# Redesigning a nanobody against a RelE/ParE family toxin

The target is a type II toxin-antitoxin system RelE/ParE family toxin from Pseudomonas (the sequence may be one domain of it): MRTIALTEKARSDLLSIHEYYVANAGPKVAAGIILHLLEKLDPLTIFSSMGRPALRPGVRELVFVRYPFLALYRINDQEIQVIRIRHQRNA

The starting nanobody, numbered like the target by simple position along the chain: QVQLVESGGGLVQAEGSLRLSCLVSGDILDYYLMGWYRQAPGKQREFVARIGGDGEAVYADSVRGRFTISKDNSKKTLYLQMGSLQPEDTAVYYCRLYGLYQYWGQGTQVTVSS

Modelled complex:
């Protein structure tokens, strides 16, 4: 079983999402959203290819259903490396 | 610096019960998932149970109905109540705290004899 590894950029993305929702929905709702996103990444440890190929070679994306975000990730021998967590409309 | 310390493992007869504890120390951010994983000899580490931010628990099929995950935020402690233990539950059990960073405990051995 691989483990989830967030890059510094992916962690910063989550903190920015958290700050946005603190301002717009309050800290309890914001924390719940961040936890939900993290929960939805965890299945990649077993089903690493459940996302779809991204434009960059070797990168895949997992589209979150409940919130308008996606995760960009790479699959290594030991880990699922989450590179970014971005809003779906940000290109 | 976050540290996880598991306890409560040991040797137990089949159909017995154990309660595992995981004490979380250090500075904790507000949004962490907490869970239990296990690794039997010669096998890959596998998911056992997870408790989310809303308190909803998720279990592996192999343990549903027999194990209960819970947490006590005031004591910074995660629990796994294991009932109806079988020899196939023999493994090292690991506490995991997953968020912006992920942390693992060193593990506690559970051995179920027939």
């Amino acid at each position: 079983m691989r483990t989830i590894a967030l890059t510094e950029k992916a962690r910063s993305d989550l903190l920015s999402i958290h700050e946005y929702y603190v301002a717009n929905a309050g800290p309890k709702v914001a924390a719940g959203i961040i936890l939900h996103l993290l929960e939805k990444l965890d299945p990649l440890t077993i089903f690493s290819s459940m996302g779809r190929p991204a434009l960059r070679p070797g990168v895949r994306e997992l589209v979150f259903v409940r919130y308008p975000f996606l995760a960009l990730y790479r699959i290594n021998d030991q880990e699922i490396q989450v590179i970014r967590i971005r809003h779906q409309r940000n290109a | 610096q976050v540290q996880l310390v598991e306890s409560g493992g040991g040797l137990v007869q089949a159909e017995g019960s154990l309660r595992l504890s995981c004490l979380v120390s250090g500075d904790i951010l507000d949004y962490y998932l907490m869970g239990w994983y296990r690794q039997a000899p010669g096998k890959q580490r596998e998911f056992v149970a997870r408790i989310g931010g809303d308190g909803e628990a998720v279990y592996a099929d192999s343990v549903r109905g027999r194990f209960t995950i819970s947490k006590d935020n005031s004591k910074k402690t995660l629990y796994l109540q294991m009932g109806s233990l079988q020899p196939e539950d023999t493994a090292v059990y690991y506490c995991r705290l997953y968020g912006l960073y992920q942390y693992w405990g060193q593990g506690t051995q559970v051995t179920v004899s027939s």

Every structure and every outcome below was computed; none was measured in a laboratory.

## Trial 1: Leu33→Ile with Glu56→Arg

This candidate carried two mutations, Leu33→Ile in CDR1 and Glu56→Arg in CDR2, and it scored above the starting design, so it became the current lead. Leu33 had packed against the target's helical residues Leu35 and Glu39; Ile33 kept Glu39 but exchanged Leu35 for Leu38. Residue 56 had no steady target contact before or after. Isoleucine is as greasy as leucine but shaped differently, which may have suited this helix, though the pair was never split to show which mutation mattered.

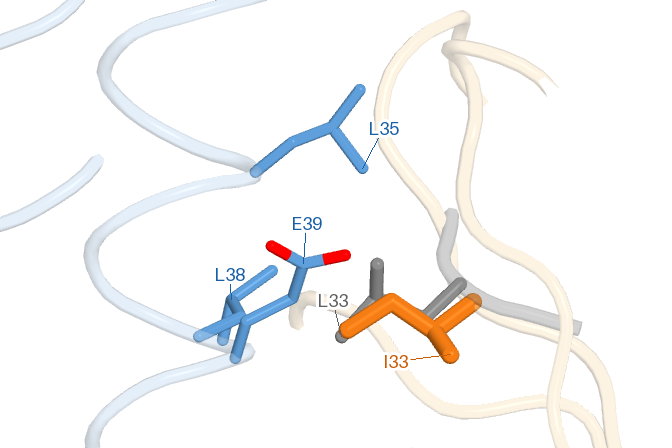
Leu33→Ile is shown near target residues Leu35, Leu38 and Glu39, with the old side chain in gray, the new one in orange and the target in blue. Throughout, dashed lines are the polar contacts of just the one model drawn; the text counts only contacts that most of the models share.

## Trial 2: Tyr98→His

Tyr98→His, in CDR3, was expected to hurt badly, and the current lead stayed in place. Tyr98 had packed on the target's Ile4, in a strand, and Leu38, in a helix. With His98 the model settled on no reliable pose, so no new contacts can be described. Histidine is smaller and more polar than tyrosine, probably a poor match for two greasy neighbors.

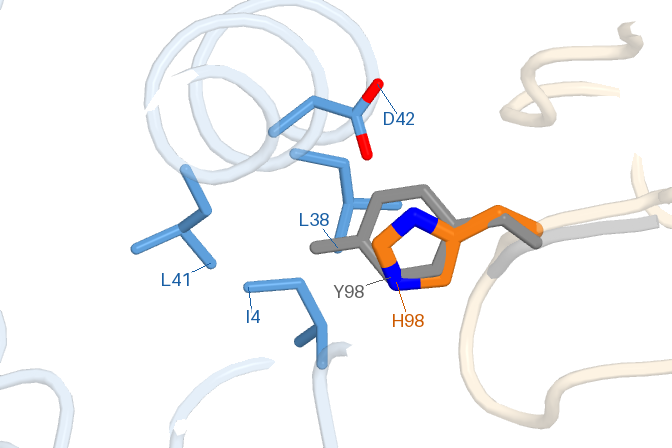
Tyr98→His is shown near target residues Ile4, Leu38, Leu41 and Asp42.

## Trial 3: Tyr31→Glu with Tyr101→Phe

Tyr31→Glu in CDR1 and Tyr101→Phe in CDR3 were made together, and predicted binding was far weaker than the lead's, which was kept. Tyr31 had nestled among His18, Ala31, Ile34 and Leu35 on the target's helices, while Tyr101 had packed on Arg11. Neither contact could be traced in the candidate, whose placement was uncertain. A charged glutamate among mostly nonpolar residues is a plausible culprit, but the second mutation keeps that from being settled.

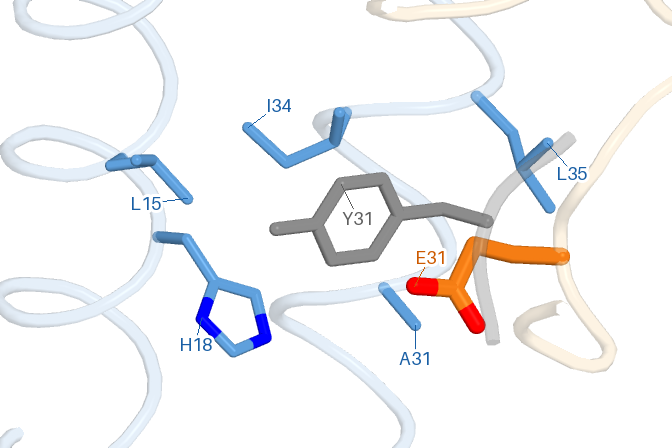
Tyr31→Glu, laid onto the earlier design's pose, is shown near target residues Leu15, His18, Ala31, Ile34 and Leu35.

## Trial 4: Leu100→Met with Tyr101→Phe

The CDR3 pair Leu100→Met and Tyr101→Phe was strongly disfavored by the calculation, and the lead did not change. Leu100 had packed on the target's Arg11, Leu14 and Leu15, beside Tyr101 on Arg11. The candidate gave no dependable pose. Both replacements are hydrophobic, so loss of greasy character does not explain the drop, and the contacts offer no other answer.

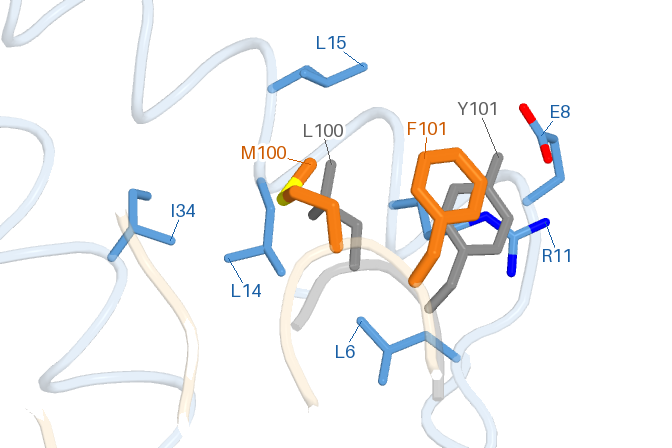
Leu100→Met and Tyr101→Phe are shown near target residues Leu6, Glu8, Arg11, Leu14, Leu15 and Ile34.

## Trial 5: Leu100→Thr

Leu100→Thr, tested alone, scored far below the current lead, which was retained. The leucine's packing on Arg11, Leu14 and Leu15 was the contact at stake, and the model could not place the threonine version with confidence. Threonine is smaller and more polar, so it likely filled this leucine-lined patch less well.

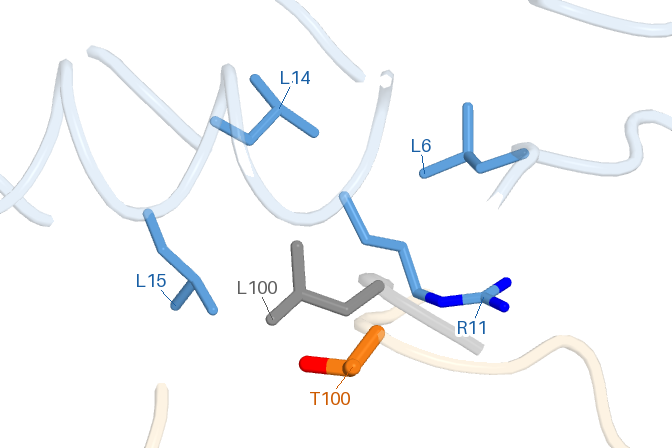
Leu100→Thr, laid onto the earlier design's pose, is shown near target residues Leu6, Arg11, Leu14 and Leu15.

## Trial 6: Gly53→Thr

Gly53→Thr, in CDR2, left the predicted score essentially unchanged, and the lead was not replaced. Gly53 had only grazed the target's Leu35, and Thr53 did the same. With so little contact on either side of the change, a neutral result is unsurprising.

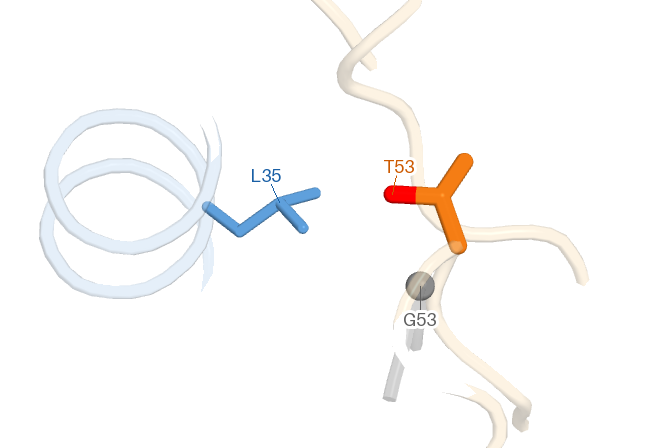
Gly53→Thr is shown near target residue Leu35.

## Trial 7: Tyr31→Thr with Gly99→Leu

Tyr31→Thr in CDR1 and Gly99→Leu in CDR3 came as a pair, and predicted affinity fell steeply; the current lead survived. Tyr31 had its broad packing on His18, Ala31, Ile34 and Leu35 to lose, whereas Gly99 had made only faint contact with Leu6 and Leu38. No trustworthy pose emerged. Threonine lacks an aromatic ring to cover that helical patch, which may have contributed, but the added bulk at position 99 could equally have mattered.

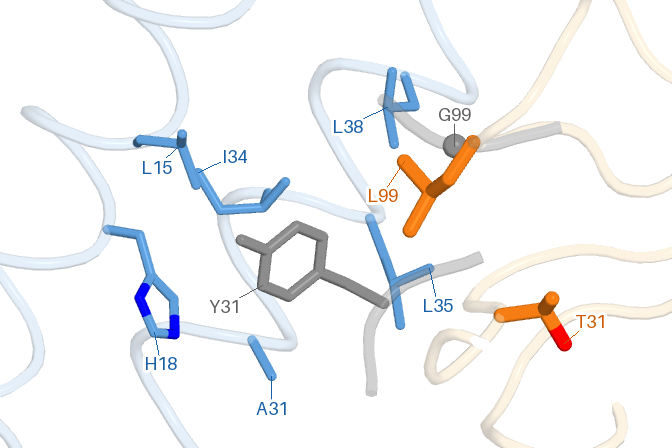
Tyr31→Thr and Gly99→Leu, laid onto the earlier design's pose, are shown near target residues Leu15, His18, Ala31, Ile34, Leu35 and Leu38.

## Trial 8: Gly53→Glu

Gly53→Glu was expected to hurt, though not drastically, and the lead held. The glycine's slight touch on Leu35 became real packing by Glu53, so here more contact did not bring a better score. One possible reason is charge: the target's helix also carries the acidic residues Glu39 and Asp42, which would tend to repel another negative side chain.

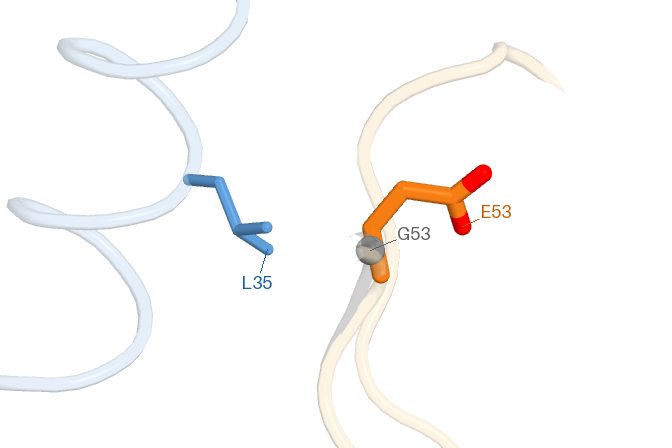
Gly53→Glu is shown near target residue Leu35.

## Trial 9: Gln102→Glu

Gln102→Glu, in CDR3, was favored by the calculation and became the current lead. Gln102 had hydrogen-bonded to the backbone of the target's Ile4; Glu102 packed on neighboring Thr3 instead. Elsewhere, Tyr98 gained a hydrogen bond to the backbone of Leu38, while Arg50 lost its salt bridge with Asp42. The contacts thus point both ways. The new negative charge may have been drawn to the positive Arg2 next to Thr3 in the sequence, but no salt bridge there was modelled.

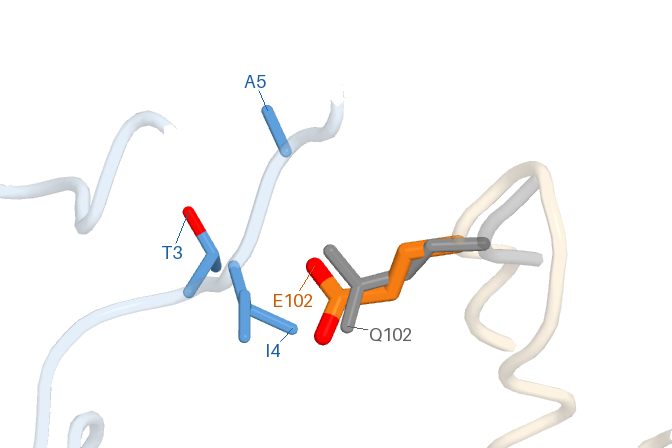
Gln102→Glu is shown near target residues Thr3, Ile4 and Ala5.

## Trial 10: Tyr31→Ile with Glu102→Phe

For Tyr31→Ile together with Glu102→Phe, predicted binding was much weaker, and the lead was unchanged. The mutations put at risk Tyr31's packing on His18, Ala31, Ile34 and Leu35 and Glu102's on Thr3, and the model found no secure arrangement to replace them. Isoleucine is greasy but not aromatic, and phenylalanine removes a negative charge; either loss could have weighed, and this pair cannot separate them.

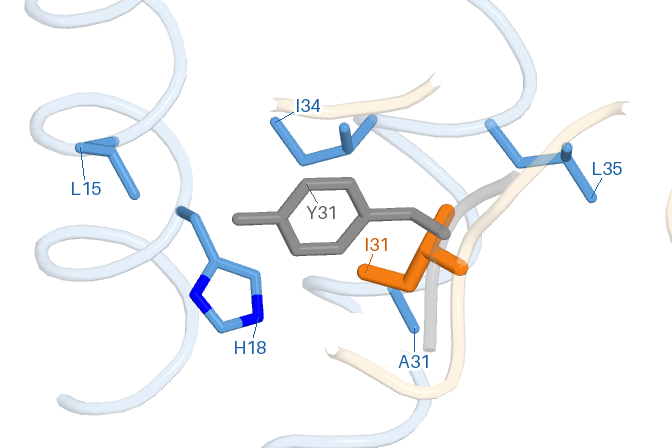
Tyr31→Ile is shown near target residues Leu15, His18, Ala31, Ile34 and Leu35.

## Trial 11: Tyr32→Leu with Leu100→Phe

Tyr32→Leu in CDR1 and Leu100→Phe in CDR3 produced a candidate that scored far below the lead, which remained. Residue 32 merely brushed Leu35 in both versions. Phe100 kept Arg11, Leu14 and Leu15, added His18 and Ile34, and made a hydrogen bond to Arg11 through its own backbone. Yet Tyr31 lost His18, and Tyr98 lost both its packing on Asp42 and its hydrogen bond to the backbone of Leu38. The larger ring may have crowded its neighbors, gaining local contacts at the expense of others.

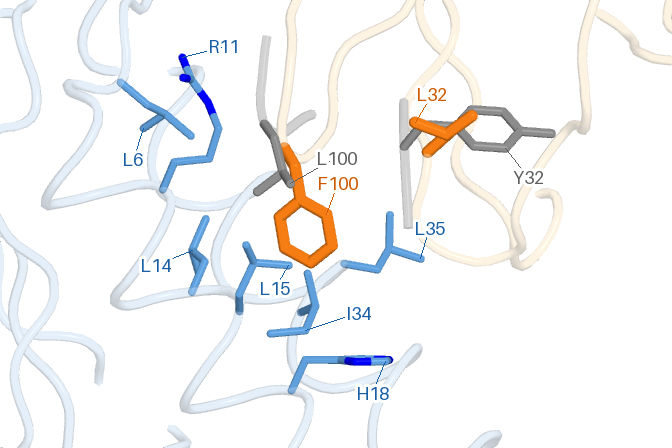
Tyr32→Leu and Leu100→Phe are shown near target residues Leu6, Arg11, Leu14, Leu15, His18, Ile34 and Leu35.

## Trial 12: Tyr98→Pro

Tyr98→Pro on its own brought a large drop in predicted affinity, so the lead stood. By now Tyr98 packed on Ile4, Leu38 and Asp42 and hydrogen-bonded to the backbone of Leu38. Proline has no aromatic ring and cannot make that side-chain hydrogen bond, which may be why the model no longer arrived at a convincing pose.

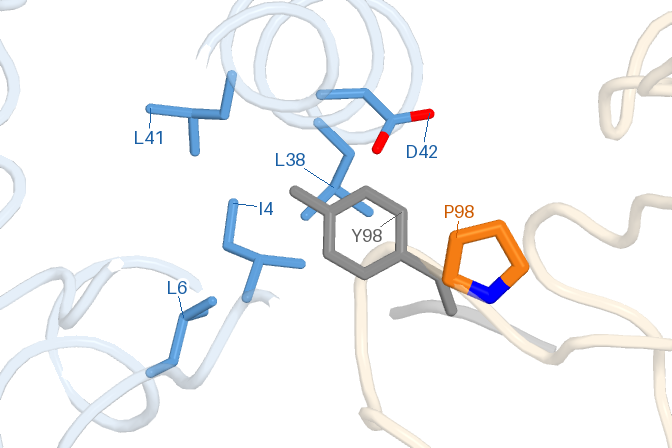
Tyr98→Pro, laid onto the earlier design's pose, is shown near target residues Ile4, Leu6, Leu38, Leu41 and Asp42.

## Trial 13: Asp30→Val with Tyr31→His

Asp30→Val and Tyr31→His, neighbors in CDR1, were together heavily disfavored by the calculation, and the lead was kept. Residue 30 made only marginal contact with Ala31 throughout. His31 held Ala31 and Leu35 but lost His18 and Ile34. The whole pose shifted: Phe47 reached Met1 and Arg50 regained Asp42, while Tyr37 and Gln44 let go of Met1 and Arg96 lost its salt bridge with Asp42. Histidine's smaller, more polar ring may have anchored CDR1 less firmly, though the mutations were not tested apart.

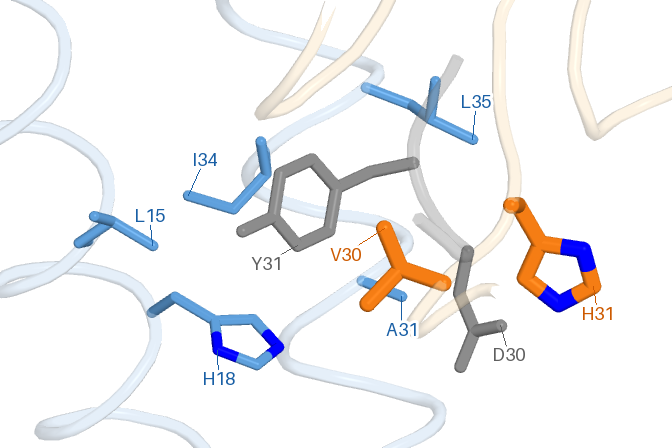
Asp30→Val and Tyr31→His are shown near target residues Leu15, His18, Ala31, Ile34 and Leu35.

## Trial 14: Arg56→Pro

Arg56→Pro, in CDR2, scored below the current lead, which was retained. Neither side chain made steady contact with the target. Around them, Arg50 regained its salt bridge with Asp42, but Tyr98 lost its hydrogen bond to the backbone of Leu38. Proline's stiffness may have altered the loop indirectly; the contacts alone do not decide the matter.

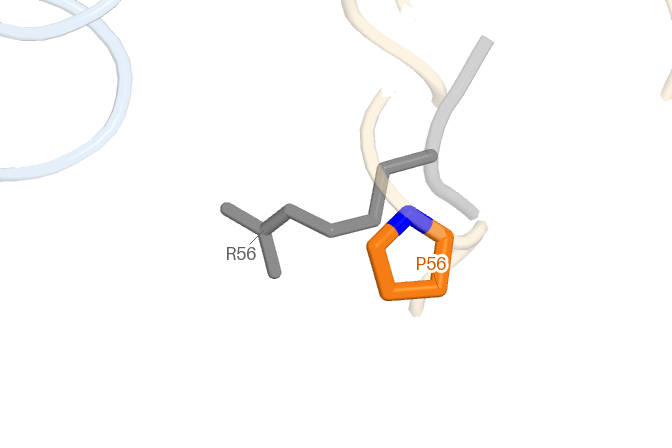
Arg56→Pro is shown with the old binder laid onto the new pose, where no target residue lies close enough to be drawn.

## Trial 15: Tyr31→Phe

Tyr31→Phe was expected to help, and this candidate became the current lead. Phe31 kept the packing on His18, Ile34 and Leu35 and gave up only Ala31; Gln44, in the framework, lost its hydrogen bond to the backbone of Met1. The tyrosine's hydroxyl had made no noted hydrogen bond to the target, so removing it probably cost little and left a greasier ring for a largely nonpolar patch.

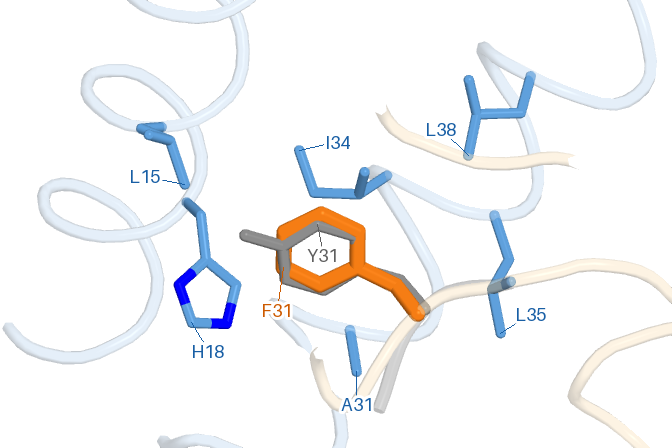
Tyr31→Phe is shown near target residues Leu15, His18, Ala31, Ile34, Leu35 and Leu38.

## Trial 16: Glu102→Lys

Glu102→Lys, a reversal of charge in CDR3, made predicted binding far weaker, and the lead was not displaced. Glu102 had packed on Thr3; Lys102 could not be placed reliably. A positive side chain near the target's Arg2 may have been repelled, in keeping with the gain seen when Gln102 became glutamate.

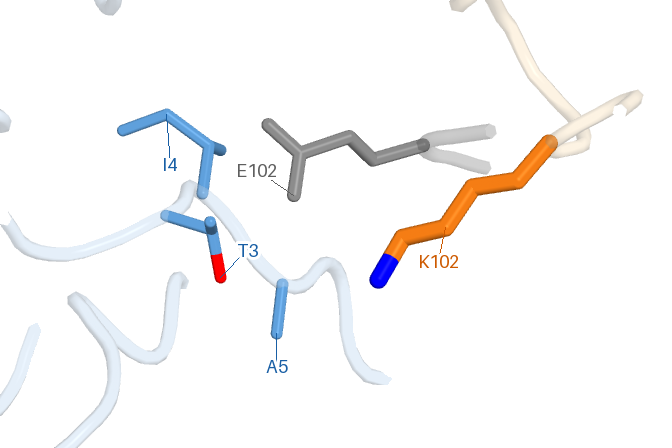
Glu102→Lys is shown near target residues Thr3, Ile4 and Ala5.

## Trial 17: Gly53→Ser with Tyr98→Phe

Gly53→Ser in CDR2 and Tyr98→Phe in CDR3 together lifted the candidate far above the previous best in predicted score, making it the current lead. Ser53 touched Leu35 as lightly as glycine had. Phe98 kept Ile4 and Leu38 and added Leu6, but gave up Asp42 and the hydrogen bond to the backbone of Leu38. Asp54 also came close to the like-charged Glu39, normally unfavorable. A greasier ring among Ile4, Leu6 and Leu38 is a reasonable explanation, although serine's share was not isolated.

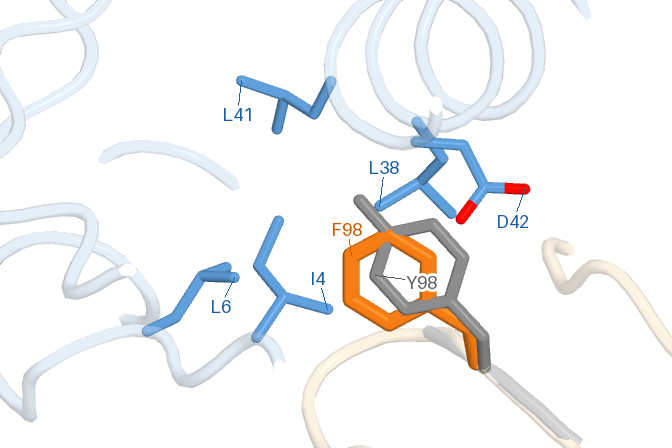
Tyr98→Phe is shown near target residues Ile4, Leu6, Leu38, Leu41 and Asp42.

## Trial 18: Gly99→Phe with Tyr101→Asp

Gly99→Phe and Tyr101→Asp, both in CDR3, were expected to hurt severely in combination, and the lead stayed. Phe99 lost glycine's faint contacts with Leu6 and Leu38. Tyr101 had both packed on and hydrogen-bonded to Arg11; Asp101 formed a salt bridge with it instead. That new charge pairing evidently did not make up for the rest, perhaps because aspartate has no ring to pack, but a bulky residue at 99 may also have been to blame.

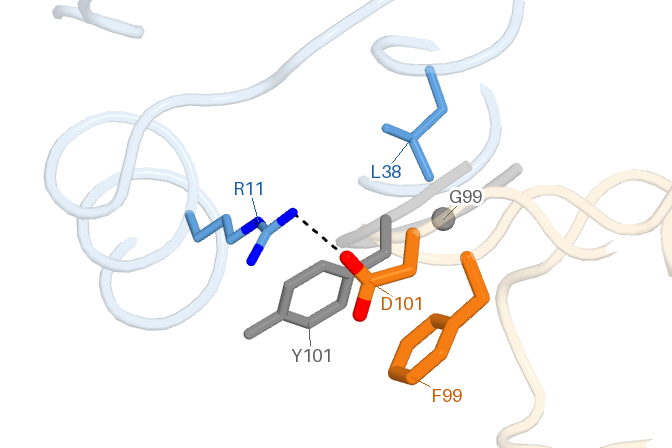
Gly99→Phe and Tyr101→Asp are shown near target residues Arg11 and Leu38.

## Trial 19: Gly52→Thr

Gly52→Thr, in CDR2, lowered the predicted score, and the lead was again retained. Gly52 had barely met Leu35, whereas Thr52 packed on Leu35 and Glu39, and the close approach of Asp54 to Glu39 disappeared. Both changes look helpful on paper, so the contacts do not explain the decline.

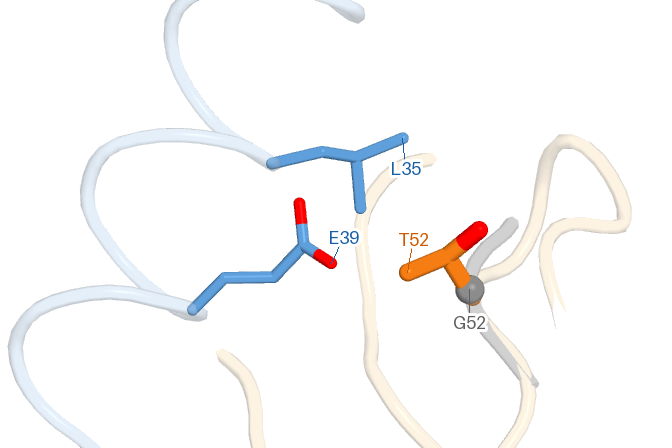
Gly52→Thr is shown near target residues Leu35 and Glu39.

## The best design overall

The best design was the candidate with Gly53→Ser and Tyr98→Phe, which also carried Tyr31→Phe, Leu33→Ile, Glu56→Arg and Gln102→Glu. It scored far above the start, and its interface was modelled with confidence: QVQLVESGGGLVQAEGSLRLSCLVSGDILDFYIMGWYRQAPGKQREFVARIGSDGRAVYADSVRGRFTISKDNSKKTLYLQMGSLQPEDTAVYYCRLFGLYEYWGQGTQVTVSS

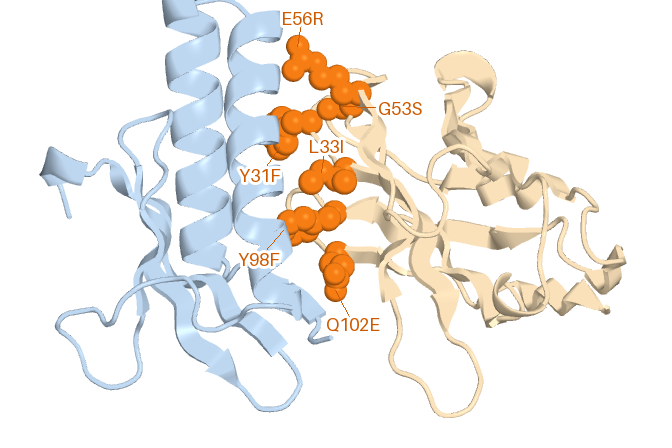
The whole final complex is shown with the target in pale blue, the binder in pale orange and the side chains that differ from the start as orange spheres.

## What this target wants from a binder

The predictions favor a mostly greasy, aromatic surface with charge placed sparingly. At binder position 31, phenylalanine suited the helical patch around His18, Ile34 and Leu35 best. Glutamate, threonine, isoleucine and histidine all accompanied large losses there, though always alongside a second mutation. Position 98 wants an aromatic ring against Ile4, Leu6 and Leu38: histidine and proline failed alone, and phenylalanine appeared in the largest gain, with serine 53 as its partner.

Position 100 favors leucine against Arg11, Leu14 and Leu15. Threonine alone was much worse, and methionine and phenylalanine also fell short in paired tests. Next to it, tyrosine at 101 is the safest choice for meeting Arg11, since phenylalanine and aspartate appeared only in losing pairs. At 102, near Thr3 and Ile4, glutamate was preferred to glutamine and strongly preferred to lysine.

Isoleucine at 33 is a reasonable choice against Leu38 and Glu39, but its benefit was never separated from that of arginine 56. In the final model, Arg96 also formed a salt bridge with the target's Asp42, a contact worth preserving, although no mutation tested it directly.

In CDR2, the predictions favor restraint: glycine at 52 over threonine, no glutamate at 53, and no proline at 56. Bulk at 99 is best avoided too, with the caution that it was tried only in pairs. Finally, extra contacts are not a goal in themselves, as several candidates gained them and still scored worse.